The target is a eukaryotic thioredoxin domain-containing protein.

Target sequence: MSKIVRVPSPAEFDSIMADLADEPLVFVVFISSVAPETGETWCPDCVIADPVIRKTVFELKNAILVECPVGSRDEYKNRPEHPYRVHPKIQLRAIPTLMRWKGDGPVGTPLVEEGCLVPEDIHKLAEL

Starting minibinder: QLKLEGLSPEGKKVFNEVAKEKGMSEEQQKIFYQKAKKYQKGRKNPKKIYIVFKALYFKLFENQ

This is the structural model for those sequences.
């Protein structure tokens, strides 16, 4: 059964991923946080990526989708010190970014921006 | 008849391609157009525009 795990802040990422280290099929997606005014993520590309990623991952058996909001627009934009940008195994450069995570780190090439919108490429990550 | 002002030449071609492929009604095309410029952004590569417009269609009309 596929499920979603949320990482509330970047400080909790490593501990949460350590708890998932033995899971066979884990994806991590870095996305904008929900804007209070709209109830939707503030980055337009994340708005259209969310349904594609969720549908595609949930079609896989026993997949875990780890959702990693980066914070508000002000916390993320033009902030080279952002914890996900400086994280040695993430090195986030754009949102949305979808990674397959296996054991203690990413595998394969991360899917970035438009790349997150191609279910076939998500399936290719699942096969690694 | 929608004039698609605000879309690039590449964006207009892809808009019409996706509209035809999905069988969009005139009402659906109006709704889709209202958002399309935002998701075209500065993209000039037709393949990237197509990918984005297909995802926009899914968000607006298929993800229920």
């Amino acid at each position: 059964m596929s499920k979603i795990v949320r990482v509330p802040s970047p400080a909790e990422f490593d501990s949460i991923m350590a708890d998932l280290a033995d899971e066979p099929l884990v994806f991590v997606v870095f996305i904008s946080s929900v804007a209070p005014e709209t109830g939707e993520t503030w980055c337009p590309d994340c708005v259209i990526a969310d349904p594609v990623i969720r549908k595609t991952v949930f079609e896989l058996k026993n997949a875990i989708l780890v959702e990693c909001p980066v914070g508000s627009r002000d916390e993320y934009k033009n902030r080279p010190e952002h914890p996900y940008r400086v994280h040695p195994k993430i090195q986030l450069r754009a949102i949305p970014t979808l990674m397959r995570w296996k054991g203690d780190g990413p595998v394969g090439t991360p899917l970035v921006e438009e790349g997150c919108l191609v279910p076939e490429d998500i399936h290719k990550l699942a096969e690694l | 008849q929608l004039k698609l002002e605000g879309l690039s030449p590449e964006g207009k071609k892809v808009f019409n391609e996706v509209a035809k492929e999905k069988g969009m009604s005139e009402e659906q095309q109006k709704i889709f157009y209202q958002k399309a410029k935002k998701y075209q952004k500065g993209r000039k590569n037709p393949k990237k525009i197509y990918i984005v417009f297909k995802a926009l269609y899914f968000k607006l009309f298929e993800n229920q």

Every structure and effect described here comes from computational prediction, and none has been measured.

The first step mutates binder Phe58 to Tyr, in helix 3, where the phenyl ring rests against the target's Pro51, Val52 and Lys55. Predicted affinity goes down, so the starting design remains the reference. Tyrosine keeps only Pro51, and binder Lys59 loses some packing too, although binder Lys48 gains a salt bridge to target Glu114. The added hydroxyl probably fits poorly on this largely nonpolar patch.

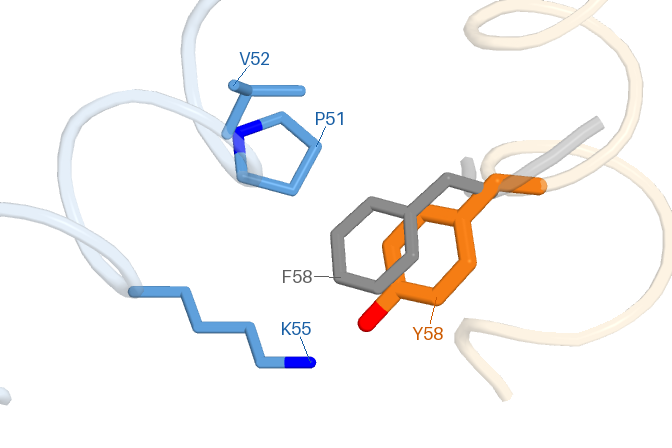
Binder Phe58 to Tyr beside target Pro51, Val52 and Lys55, with the old side chain in gray, the new one in orange and target residues in blue. The close-ups each come from a single predicted structure, whose polar contacts are dashed; the text counts only contacts that most of the models share.

Next comes Ala55 to Tyr, at a helix 3 position whose methyl group touches target Ile48 and Leu117. This mutation is predicted to impair binding severely. The variant has no reliable bound arrangement to inspect, but a space that suits alanine may well be too tight for an aromatic ring.

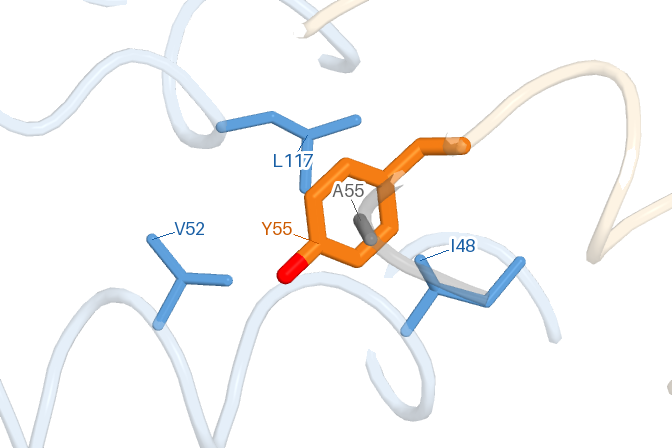
Binder Ala55 to Tyr, with target Ile48, Val52 and Leu117.

Phe58 to Ile puts a branched aliphatic group in place of the ring lying on target Pro51, Val52 and Lys55. With this change, the binder is expected to bind less strongly. Isoleucine makes no lasting contact, and new salt bridges from binder Lys41 and Lys48 to target Glu113 and Glu114 don't compensate. Hydrophobicity alone seems insufficient without the ring's reach and flat face.

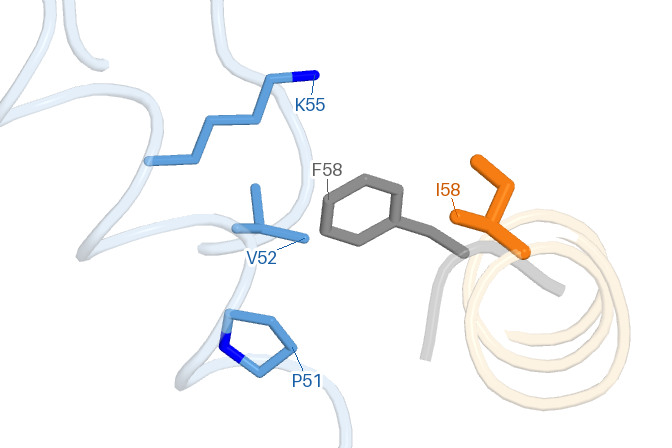
Binder Phe58 to Ile, with target Pro51, Val52 and Lys55.

Over in helix 2, the step is Tyr39 to Trp. The tyrosine hydrogen bonds to the backbone of target Pro44 and leans on both that proline and Ile48. Predicted affinity falls sharply. No trustworthy pose emerges, so it is only a guess that the larger indole cannot settle where the phenol does.

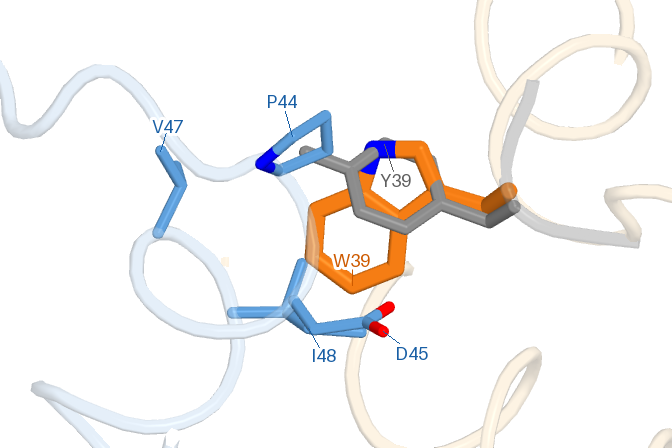
Binder Tyr39 to Trp, overlaid on the reference pose, with target Pro44, Asp45, Val47 and Ile48.

Leu56 to Trp enlarges a helix 3 side chain that touches target Ile48. The mutation badly weakens modelled binding, and the binder's placement becomes uncertain. Binder Tyr39, Ala55 and Lys59 also gather around that isoleucine, so crowding is a plausible cause.

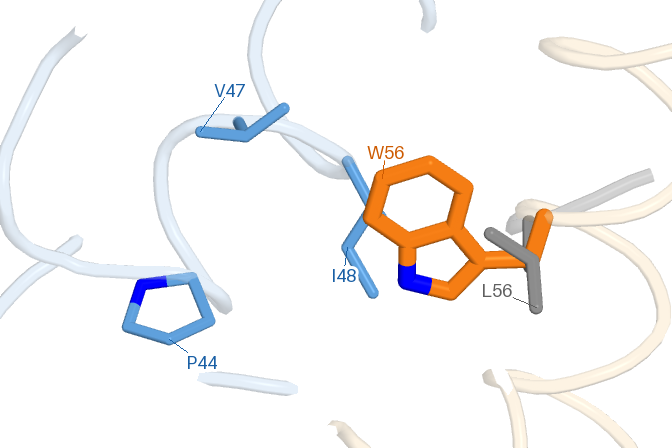
Binder Leu56 to Trp, with target Pro44, Val47 and Ile48.

Arg43 to Asn changes a binder loop residue that forms salt bridges with target Asp45 and Glu114 and also lies against the latter. The variant is predicted to bind far less strongly, and it has no dependable docked structure. Asparagine is short and neutral, so it presumably cannot span the two carboxylates or balance their charge.

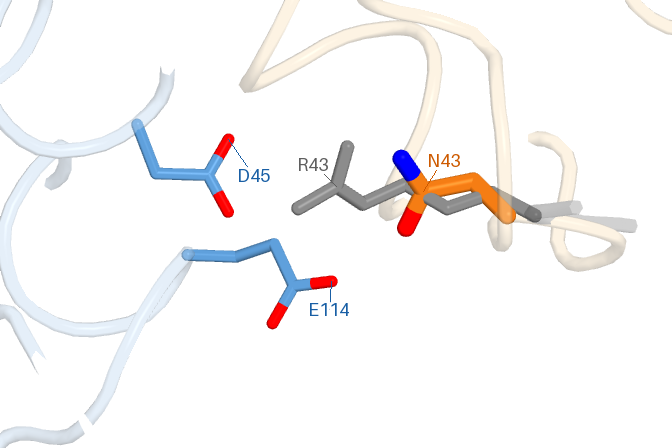
Binder Arg43 to Asn, overlaid on the reference pose, with target Asp45 and Glu114.

Lys48 to Met alters the binder's helix 3 lysine that rests against target Glu114. Computed affinity drops steeply, and the complex cannot be modelled with confidence. Methionine keeps a long, flexible chain, which suggests that the positive charge matters here, even though the reference shows no salt bridge from this lysine.

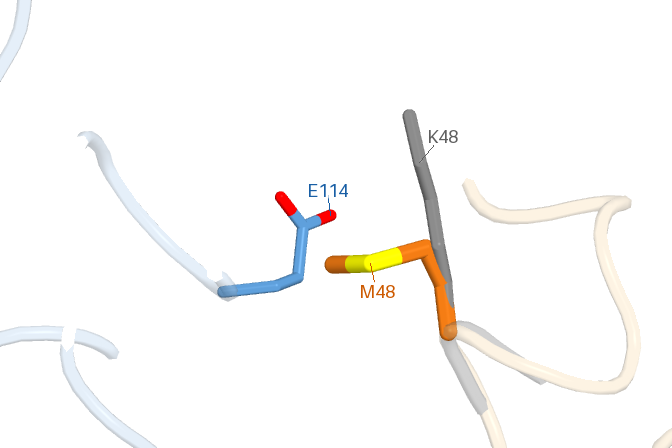
Binder Lys48 to Met, overlaid on the reference pose, with target Glu114.

Tyr39 to Val shrinks the side chain that hydrogen bonds to target Pro44 and packs against it and Ile48. This mutation impairs predicted binding, though less drastically than tryptophan. Valine still touches Ile48 but loses Pro44 entirely. Binder Lys38 also comes off Pro44, and Arg43 stops packing on target Glu114, so the tyrosine may help seat this whole stretch.

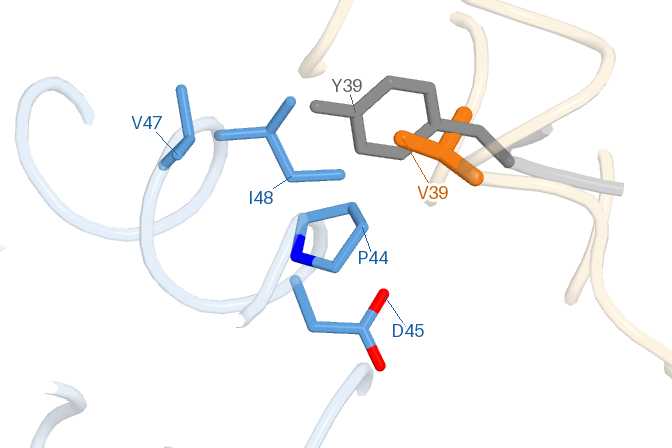
Binder Tyr39 to Val, with target Pro44, Asp45, Val47 and Ile48.

Back in helix 3, the step is Lys59 to Tyr. The lysine makes a salt bridge with target Glu40 while its chain lies across Val47, Ile48 and Pro51. The mutated binder is expected to bind more strongly, and it becomes the reference. Tyrosine gives up the salt bridge and keeps all the nonpolar partners. A broad, rigid ring probably covers them better than a flexible chain does, and an exposed ion pair is often worth little in water.

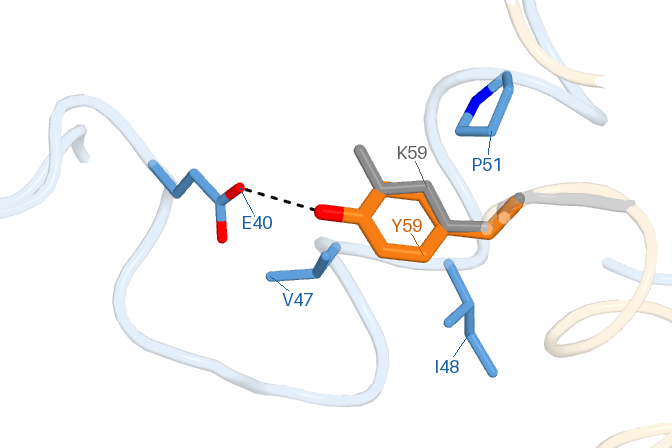
Binder Lys59 to Tyr, with target Glu40, Val47, Ile48 and Pro51.

With Tyr59 in place, Tyr39 to Trp is tried again, replacing the same hydrogen bond to target Pro44 and packing on Pro44 and Ile48. Predicted affinity goes down a long way. This time there is a pose, in which tryptophan keeps those interactions and adds target Val47. The contacts don't explain the loss, a reminder that touching more residues need not mean fitting better.

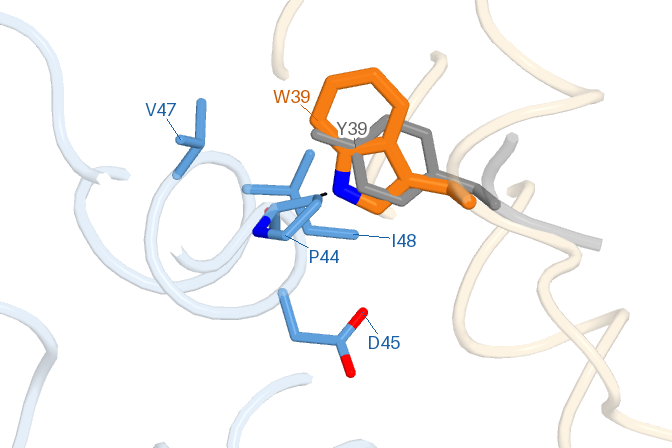
Binder Tyr39 to Trp in the Tyr59 background, with target Pro44, Asp45, Val47 and Ile48.

Lys48 to Glu reverses the charge of the binder side chain lying against target Glu114. The mutation does heavy damage to predicted binding and leaves no credible pose. Repulsion between the glutamates is likely, but neutral methionine also fares badly, so losing the positive charge may be enough.

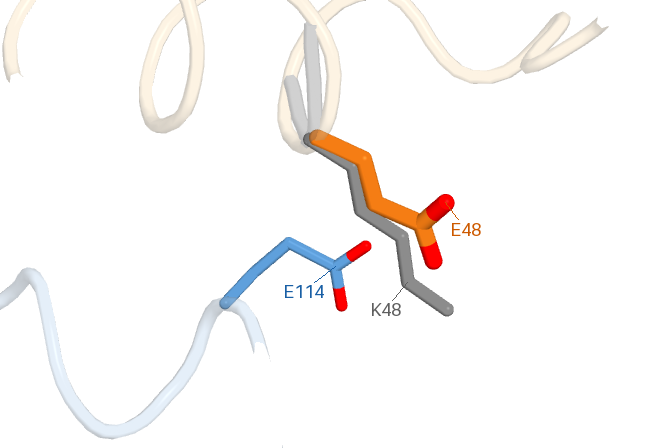
Binder Lys48 to Glu, overlaid on the reference pose, with target Glu114.

Arg43 to Leu puts a hydrocarbon in place of the loop arginine that bridges target Asp45 and Glu114. This version is expected to bind much more weakly, again with no well-defined complex. Since polar and nonpolar replacements both suffer, the site appears to need arginine's charge, its reach, or both.

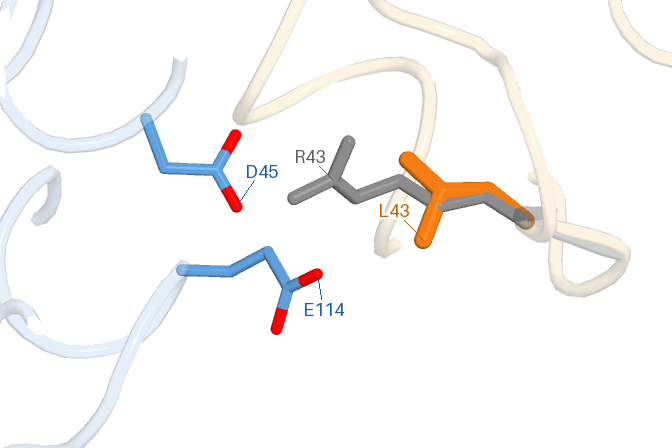
Binder Arg43 to Leu, overlaid on the reference pose, with target Asp45 and Glu114.

Val52 to Met lengthens a binder helix 3 residue that touches target Glu114 in the current reference. Predicted affinity declines. Methionine reaches target Asp45, Ile48, Glu114 and Leu117, while binder Arg43 loses its packing on Glu114 and Lys48 gains a salt bridge there. The longer nonpolar chain may be intruding on the acidic site that the arginine serves.

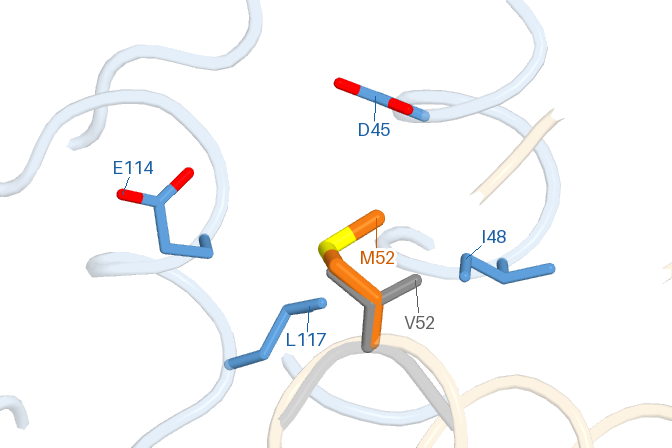
Binder Val52 to Met, with target Asp45, Ile48, Glu114 and Leu117.

Tyr59 to Ala removes the ring covering target Val47, Ile48 and Pro51. The mutation weakens modelled binding. Alanine only grazes Ile48 and Pro51, which supports the idea that tyrosine helps by covering this surface, beyond simply getting rid of the lysine.

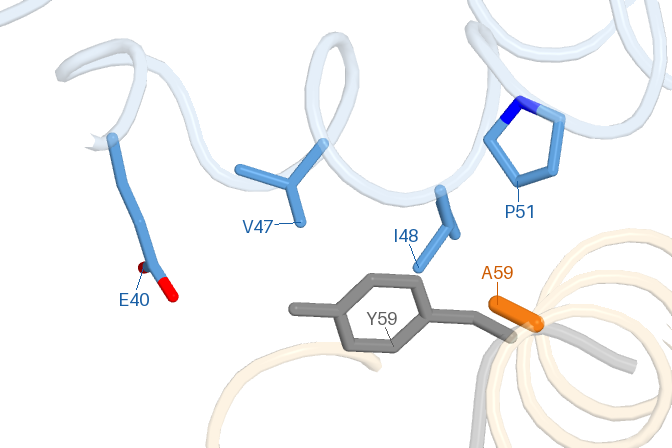
Binder Tyr59 to Ala, with target Glu40, Val47, Ile48 and Pro51.

Phe58 to Met offers a flexible chain in place of the ring on target Pro51, Val52 and Lys55. The resulting binder is predicted to hold the target less strongly. Methionine finds no stable contact, and binder Tyr59 and Asn63 both lose Pro51. Taken with tyrosine and isoleucine, this suggests that a plain phenyl ring helps keep this end of the helix against the target.

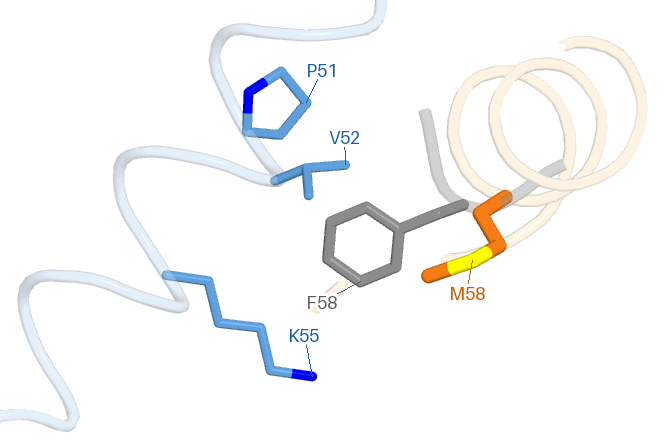
Binder Phe58 to Met, with target Pro51, Val52 and Lys55.

Ile51 to Leu moves the branch point of a binder helix 3 side chain that touches target Glu114, Leu117 and Val118. Predicted affinity goes up, and this variant becomes the reference. Leucine keeps Leu117 and Val118 and no longer touches Glu114. It may fit the nonpolar pair better while leaving the carboxylate clear, and leucine is also generally more comfortable in a helix.

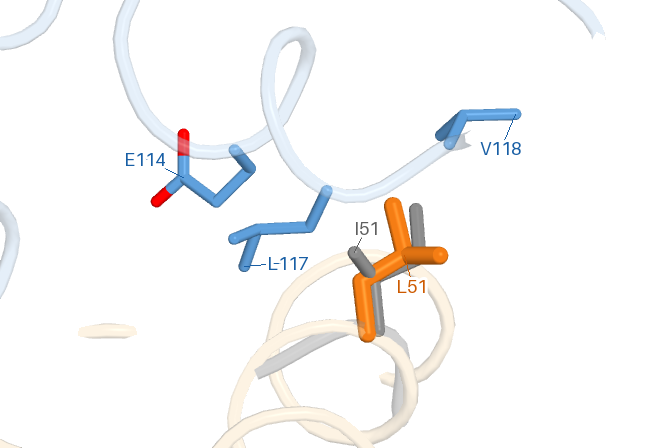
Binder Ile51 to Leu, with target Glu114, Leu117 and Val118.

The best design overall carries Lys59 to Tyr and Ile51 to Leu. It has a confidently modelled interface and is predicted to bind far better than the starting design.

Final sequence: QLKLEGLSPEGKKVFNEVAKEKGMSEEQQKIFYQKAKKYQKGRKNPKKIYLVFKALYFYLFENQ

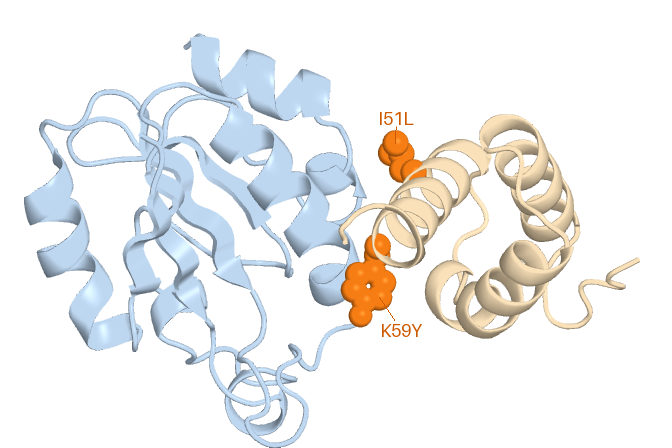
The final complex, with the target in pale blue, the binder in pale orange and the side chains that differ from the start as orange spheres.

For this target, the predictions favor a binder helix that lays well-fitted side chains along the nonpolar surface. That means Phe58 over target Pro51 and Lys55, Tyr59 over target Val47, Ile48 and Pro51, and Leu51 on target Leu117 and Val118. Around target Ile48 they favor modest sizes, as in binder Val52, Ala55 and Leu56, with Tyr39 coming in from helix 2 to hydrogen bond to the target's Pro44 backbone.

They also favor positive charge at the acidic site, with binder Arg43 bridging target Asp45 and Glu114 and binder Lys48 beside Glu114, whereas the salt bridge to target Glu40 appears dispensable. The changes to avoid are removing either of those positive charges, adding bulk at binder positions 39, 52, 55 or 56, trimming away the rings at 39 or 59, and trading Phe58 for tyrosine or an aliphatic chain.